# Nanobody mutations at the interface with a Rhodococcus ANR family regulator

The target was an ANR family transcriptional regulator from Rhodococcus.

Target sequence: MGYYTDRLNKKRAKASQERQIGHAQSARKHVKEEADHWRKEAEHAAATGQYDYAIECWNMVAAMNDAYAGATHEILLRRKAMGY

Starting nanobody (VHH), numbered sequentially along the chain: QVQLVESGGGVVQPGRSLRLSCAASGSTSSILIMGWYRQAPGKQRELVASIRIASGVTNYADSVKGRFTISRDNSKNTMYLQMNSLKPEDTAVYYCYAFAFDTSPDGSGRSYMYWGQGTQVTVSS

Modelled complex:
């Protein structure tokens, strides 16, 4: 009784995982772009003697790098779940 | 969208303590850093303390190191600033802030700074 429903549910689950991977890949790209922005801001702040501000900008870069790693981790977990 | 609400400000004598709270609501899972800035009359807003949500790494202004402690609860929706050994120069409006990376359904995203309304701290004899 459940064989057809089980197959359909597995197909829908795989498609959902693929959509979530694509979303995470796009988010990771934008996270990298934001990290580049804050790195440039940090470099400018340091060059103009604004050291406290530069330190906070590097803190933002570190936070963006954490988000990048998190997105990468999510992608790998979802690929593993699909049997990749 | 993140909303931040500060509380816990007041008038205290030098040497006393206060604990500020910041409650976050909305898209709180997008928050990467939370912290506090302060602004005294006629002065520029200055960083007081911050905490990175994922790592727990804290950052403090030199003027408050050893006296102030930033922390957050396990739900990560409320952040605290414990302010000990208060001095008259700590008198300011204290603002909670959050640095977040927010994504749209298509995966695009950008960083945002969110600010609370501020809470007054006055340290005087």
């Amino acid at each position: 009784m459940g064989y057809y429903t089980d197959r359909l549910n597995k197909k829908r689950a795989k498609a959902s995982q693929e959509r979530q991977i694509g979303h995470a890949q796009s988010a990771r790209k934008h996270v990298k772009e934001e990290a580049d922005h804050w790195r440039k801001e940090a470099e400018h702040a340091a060059a103009t003697g604004q050291y406290d501000y530069a330190i906070e900008c590097w803190n933002m870069v570190a936070a963006m790098n954490d988000a990048y790693a998190g997105a990468t981790h999510e992608i790998l977990l979802r690929r593993k779940a699909m049997g990749y | 969208q993140v909303q931040l609400v500060e509380s816990g400000g007041g008038v205290v004598q030098p040497g006393r303590s206060l604990r500020l709270s910041c409650a976050a609501s909305g898209s709180t899972s997008s928050i990467l850093i939370m912290g506090w800035y302060r602004q005294a009359p006629g002065k520029q807003r200055e960083l007081v303390a911050s905490i990175r949500i994922a790592s727990g790494v804290t950052n403090y202004a030199d003027s408050v190191k050893g006296r102030f402690t930033i922390s957050r609860d396990n739900s990560k929706n409320t952040m605290y600033l414990q302010m000990n050994s208060l001095k008259p120069e700590d008198t300011a409006v204290y603002y909670c802030y959050a640095f977040a990376f927010d994504t749209s359904p298509d995966g695009s995203g950008r960083s945002y700074m969110y600010w609370g309304q501020g809470t007054q701290v006055t340290v005087s004899s």

All structures and effects on binding were computed from models of the interface, not measured.

## CDR3 and the target helices

Design 1 carried S111I. The binder's S111, in CDR3, had hydrogen-bonded to target E34 and W38 and rested against E34. As a result of the mutation, predicted affinity fell sharply. No reliable pose was found, plausibly because isoleucine removed the hydroxyl and added bulk where a small polar group had fitted.

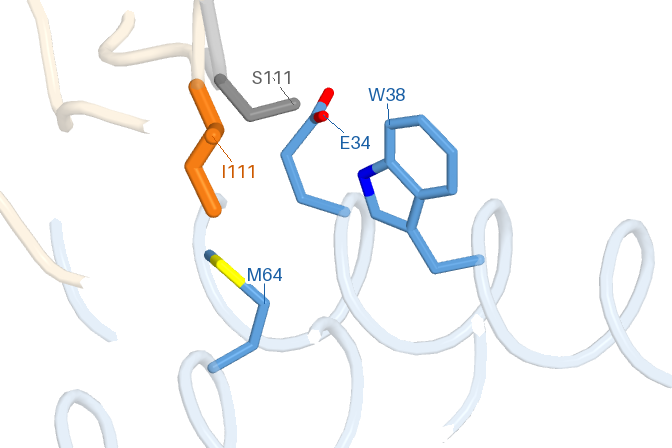
S111I is overlaid on the earlier pose near target E34, W38 and M64, with the old side chain gray, the new one orange and target residues blue. In every panel, a dashed line is a polar contact in that particular model; the text counts only contacts that most of the models share.

Design 2 introduced F99W at a CDR3 residue that had packed against target W38, M60 and M64. Set against the incumbent, the starting nanobody, this variant was a weaker predicted binder. W99 kept W38 and M60 but lost M64, and binder G107, S108 and S111 also lost contacts. The larger ring probably shifted the loop.

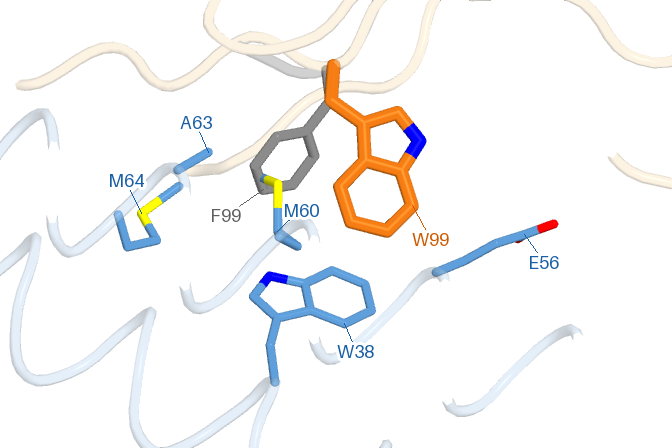
F99W is shown with target W38, E56, M60, A63 and M64.

Design 3 combined P105S+G107S+G109S in CDR3. The G107 backbone had hydrogen-bonded to target S26 and A27, while P105 and G109 grazed target H23 and H30, respectively. Modelled binding suffered badly, and no dependable pose emerged. Proline and glycine shape turns, so the loop may have changed conformation, although no single mutation could be blamed.

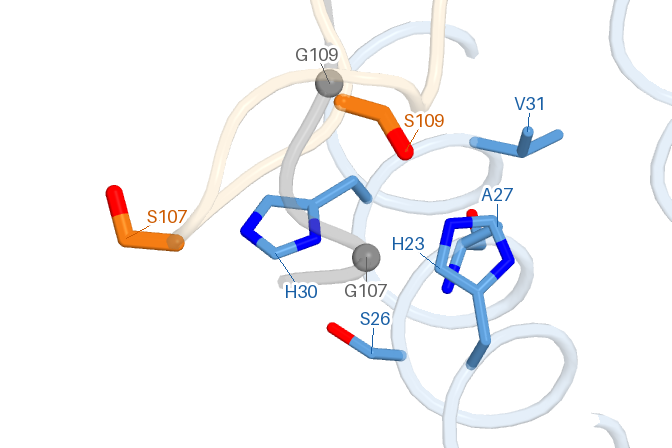
G107S and G109S are overlaid on the earlier pose near target H23, S26, A27, H30 and V31.

Design 4 tested S104T at a CDR3 position with no persistent target contact. The predicted change in binding was a large decrease, with no reliable pose. The contacts did not explain this, though a branched side chain may have restricted the loop backbone.

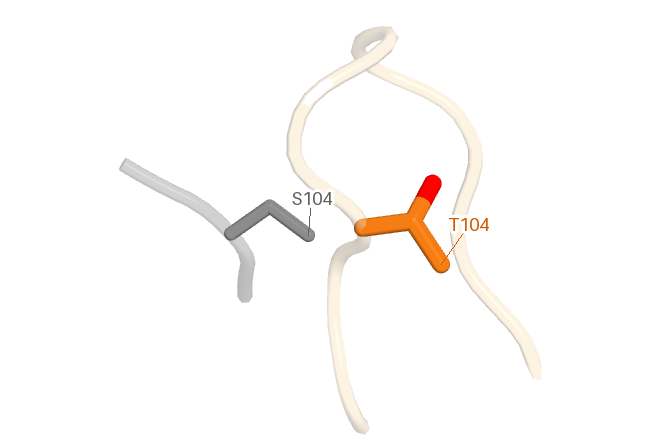
S104T is shown with no target residue close enough to draw.

## The CDR loops across the helical face

Design 5 carried S55R+S104N+G109S. In CDR2, S55 had brushed target D66; in CDR3, S104 had no steady partner and G109 skimmed target H30. These mutations cost much of the predicted affinity. R55 formed a salt bridge with D66, while N104 and S109 added no contacts. Binder G107 lost its hydrogen bond to target A27, S108 its packing on H30, and S111 its backbone bond to E34. Disturbance of CDR3 apparently outweighed the new charge pair.

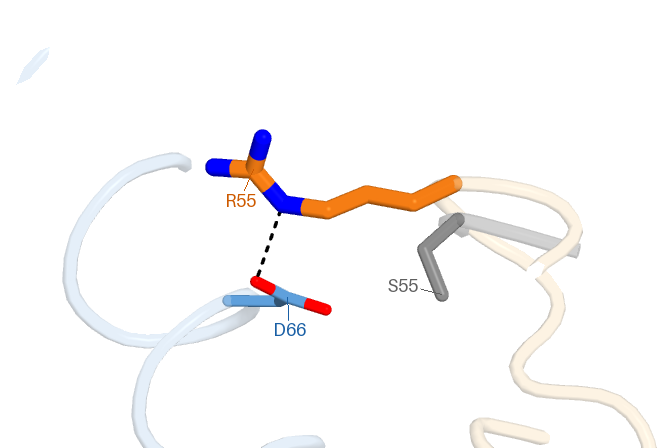
S55R is shown beside target D66.

Design 6 made S111N, replacing the serine bonded to target E34 and W38. The variant was predicted to bind far more weakly than the incumbent and could not be placed reliably. As both polar and nonpolar replacements had fared poorly, the site seemed to require serine's short reach as well as its hydrogen bonding.

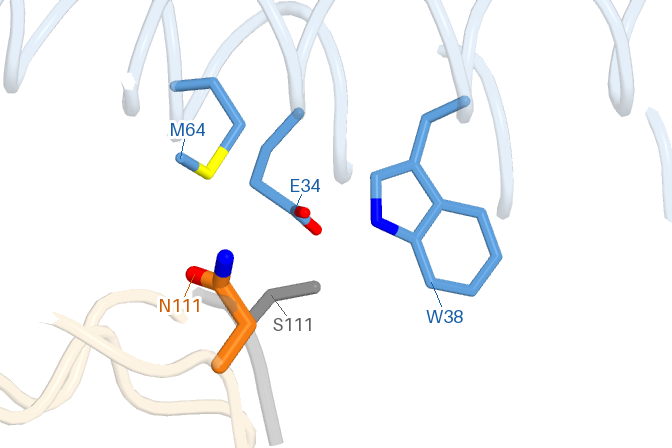
S111N is overlaid on the earlier pose near target E34, W38 and M64.

Design 7 combined I33S+F99L+M113F. I33, in CDR1, had packed against target N59, M60 and A63. In CDR3, F99 had covered target W38, M60 and M64, and M113 had rested on M60. Computed binding deteriorated severely, leaving no credible pose. Reshaping the nonpolar cluster around M60 was a likely cause, but the individual effects were inseparable.

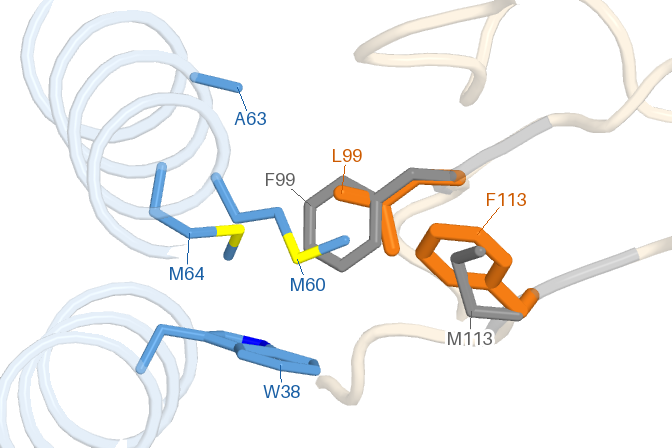
F99L and M113F are overlaid on the earlier pose near target W38, M60, A63 and M64.

Design 8 carried F99M alone, replacing the ring that lay against target W38, M60 and M64. The prediction was a steep drop in binding, without a trustworthy pose. Methionine is hydrophobic but flexible, suggesting that this patch needed the flat, rigid shape of phenylalanine.

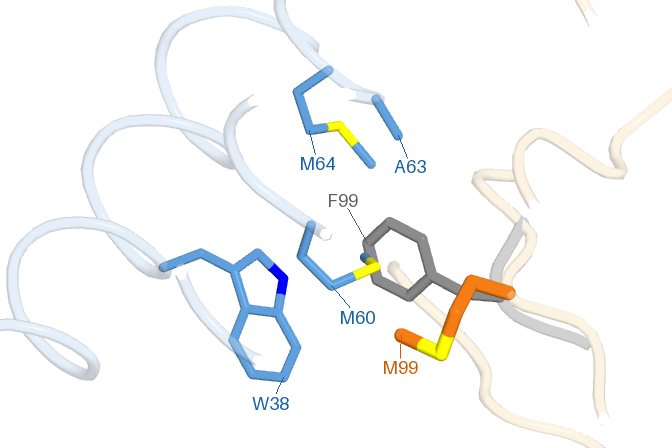
F99M is shown with target W38, M60, A63 and M64.

Design 9 introduced R52L+G109R+R110K. In CDR2, R52 had hydrogen-bonded to target N59 and packed along N59, A62 and A63. In CDR3, G109 and R110 had lightly touched target H30 and E34, respectively. Predicted affinity was largely lost, and no pose was convincing. Either removing arginine's polar tip at 52 or crowding the turn at 109 could have contributed.

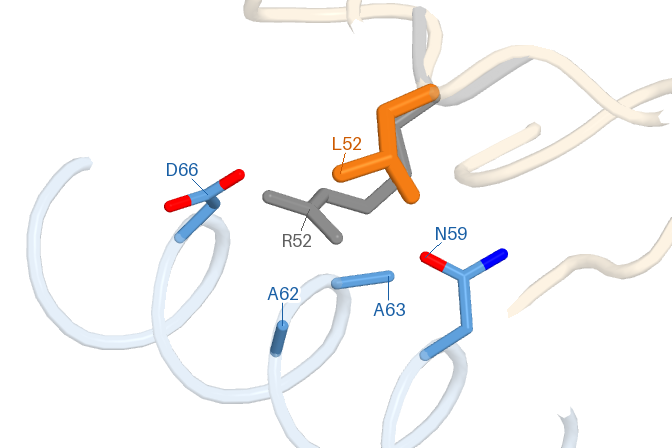
R52L is overlaid on the earlier pose near target N59, A62, A63 and D66.

Design 10 carried A54P+S55D+F101Q. In CDR2, A54 had packed against target D66 and S55 had grazed it. F101, in CDR3, had nestled among target H30, V31, E34 and M64. The variant was a much weaker predicted binder than the incumbent and lacked a reliable pose. Loss of the ring, an acid beside D66 and a proline constraint were all possible causes.

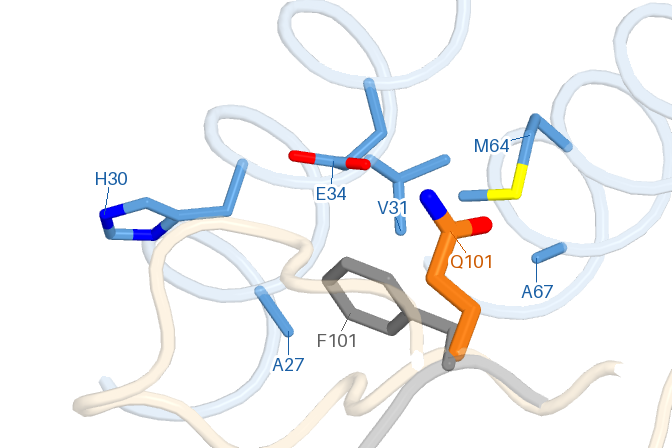
F101Q is overlaid on the earlier pose near target A27, H30, V31, E34, M64 and A67.

## The interface margins

Design 11 tested M113Q at the CDR3 methionine that had packed on target M60. Modelled binding improved, and this design became the incumbent. Q113 only skimmed target W38 and M60, and binder S111 lost its backbone hydrogen bond to E34. The contacts did not account for the gain, though a polar side chain may have suited the edge of the nonpolar patch.

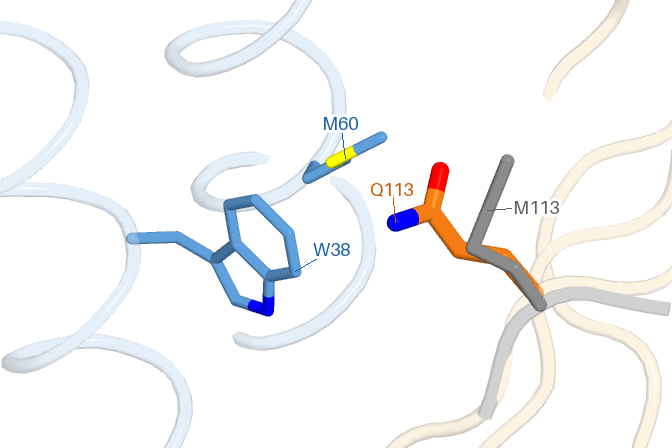
M113Q is shown with target W38 and M60.

Design 12 added S55G to the M113Q incumbent, removing a CDR2 side chain that had brushed target D66. The predicted change in binding was negligible, and the mutation was not retained. G55 made no steady contact, suggesting that the serine had contributed little.

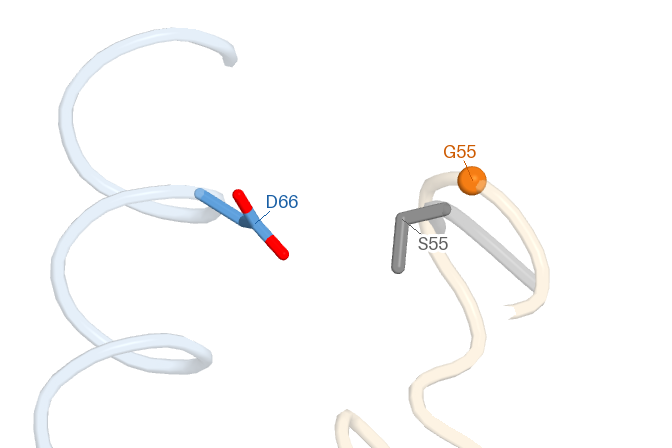
S55G is shown beside target D66.

Design 13 made R110K at a CDR3 residue in slight contact with target E34. Predicted affinity was neither appreciably gained nor lost, so the incumbent stood. K110 preserved the charge and the light contact, which probably explained the tolerance. A new hydrogen bond from the binder's G107 backbone to target H30 brought no evident benefit.

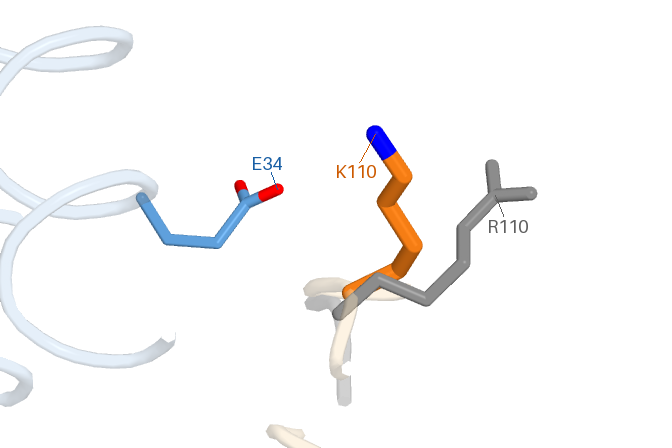
R110K is shown beside target E34.

Design 14 carried N59S in CDR2, where the binder's N59 had hydrogen-bonded to the target's identically numbered N59. The variant was predicted to bind about as well as the incumbent and was not carried forward. S59 lost the contact, implying that this bond was dispensable, perhaps because water could replace it.

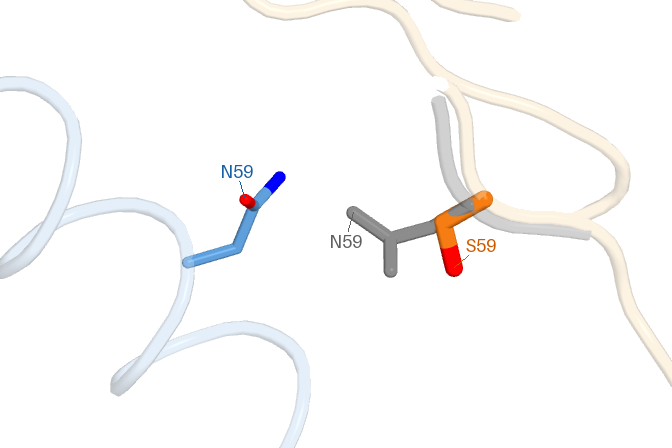
Binder N59S is shown beside target N59.

## CDR3 from base to tip

Design 15 introduced F99R at the phenylalanine packed against target W38, M60 and M64. Computed binding suffered heavily. R99 still reached W38 and M60 but not M64. In CDR1, L32 lost its packing on target A63, and I33 on target N59 and M60. A charge in this nonpolar patch probably loosened the surrounding interface.

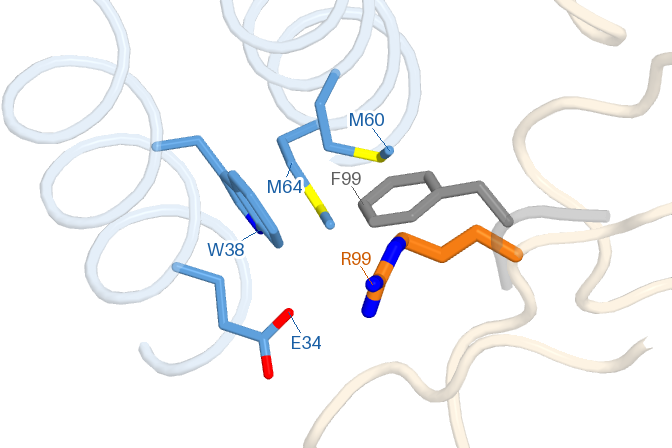
F99R is shown with target E34, W38, M60 and M64.

Design 16 combined Y97G+G107L+S108D in CDR3. In the incumbent, Y97 had grazed target M60, the G107 backbone had bonded to target S26 and A27, and S108 had packed on target H30. Predicted binding showed a large decrease. G97 and L107 made no steady contacts, D108 only brushed H30, and binder S111 lost its hydrogen bond to W38. Binder L32 and P105 gained packing on target M64 and H23, respectively, but this apparently could not offset the loop's lost anchoring.

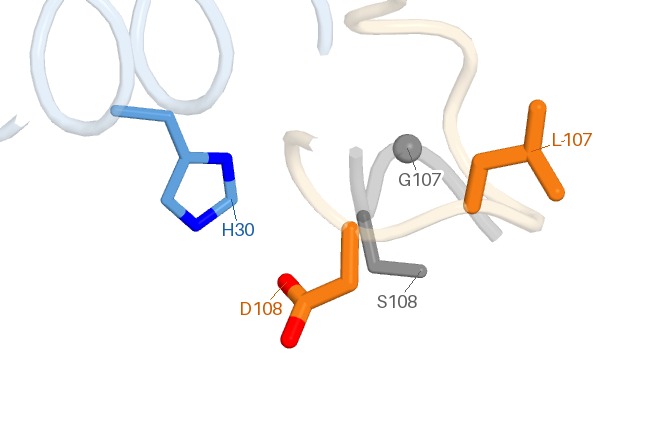
G107L and S108D are shown near target H30, with the old binder overlaid on the new pose.

Design 17 carried A100V+T103V+S104G in CDR3. Of the original residues, only T103 had touched the target, lightly, at A27. With these mutations, predicted affinity rose, and all were kept alongside M113Q in a new incumbent. V100 remained out of contact, V103 packed on A27, and the backbones of G104 and G107 gained hydrogen bonds to target H23 and H30, respectively. Nonpolar packing and glycine's flexibility may have seated the loop more closely, although no mutation's share was isolated.

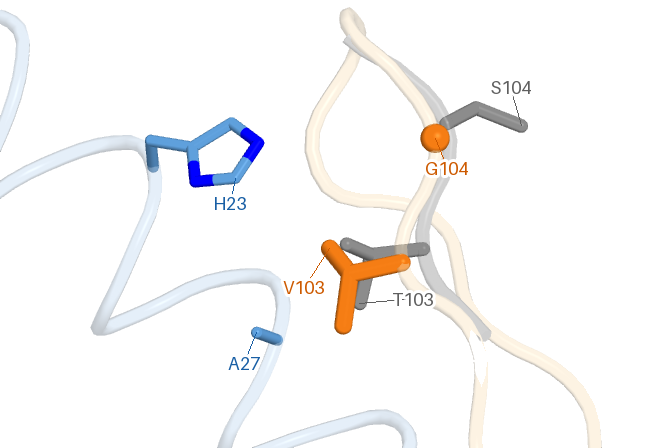
T103V and S104G are shown with target H23 and A27.

Design 18 introduced N59S+F99L+D106N. Binder N59 had hydrogen-bonded to target N59, F99 had packed on target W38, M60 and M64, and D106, in CDR3, had skimmed target H23 and S26. Against the incumbent, the variant was a far weaker predicted binder. S59 and N106 had no steady contacts, and L99 kept M60 and M64 but lost W38. The earlier tolerance of N59S and sensitivity of position 99 pointed toward F99L, although D106N could not be excluded.

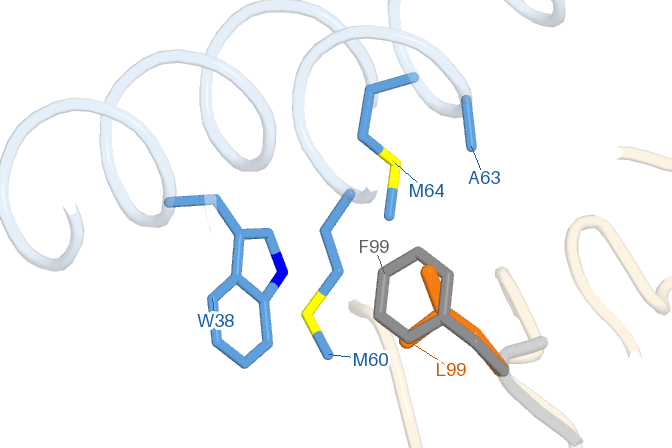
F99L is shown with target W38, M60, A63 and M64.

## The complete interface

The best overall was design 17, carrying A100V+T103V+S104G+M113Q. It had a confidently modelled interface and was predicted to bind far better than the starting nanobody.

Final sequence: QVQLVESGGGVVQPGRSLRLSCAASGSTSSILIMGWYRQAPGKQRELVASIRIASGVTNYADSVKGRFTISRDNSKNTMYLQMNSLKPEDTAVYYCYAFVFDVGPDGSGRSYQYWGQGTQVTVSS

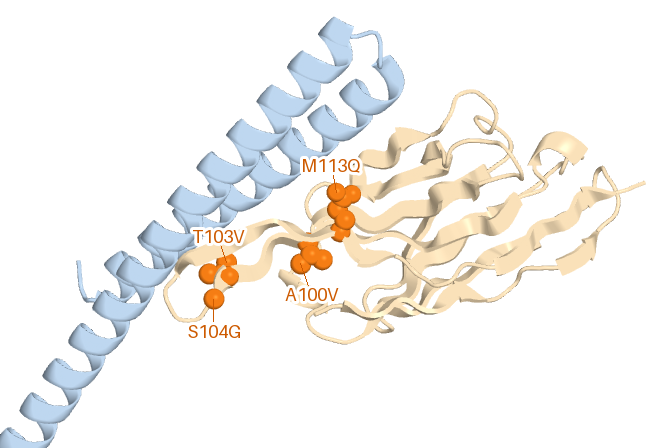
The final complex shows the target in pale blue, the binder in pale orange and side chains that differ from the start as orange spheres.

The predictions favored a nonpolar center, with binder F99 against target W38, M60 and M64, F101 among H30, V31, E34 and M64, and aliphatic L32 and I33 over A63 and its neighbors. Around it lay polar contacts: the small S111 bonded to target E34 and W38, and R52 bonded to target N59 and paired with D66. Framework Y37 and L47 met target E56.

Along the target helix from H23 to H30, the models favored backbone hydrogen bonds from binder G104 and G107, with V103 packed on A27. Glutamine was preferred to methionine at binder position 113, while positions 55, 59 and 110 tolerated S55G, N59S and R110K. The predictions argued against replacing F99, enlarging S111, placing threonine at 104 or, less certainly because those mutations came in groups, adding side chains at G107 and G109.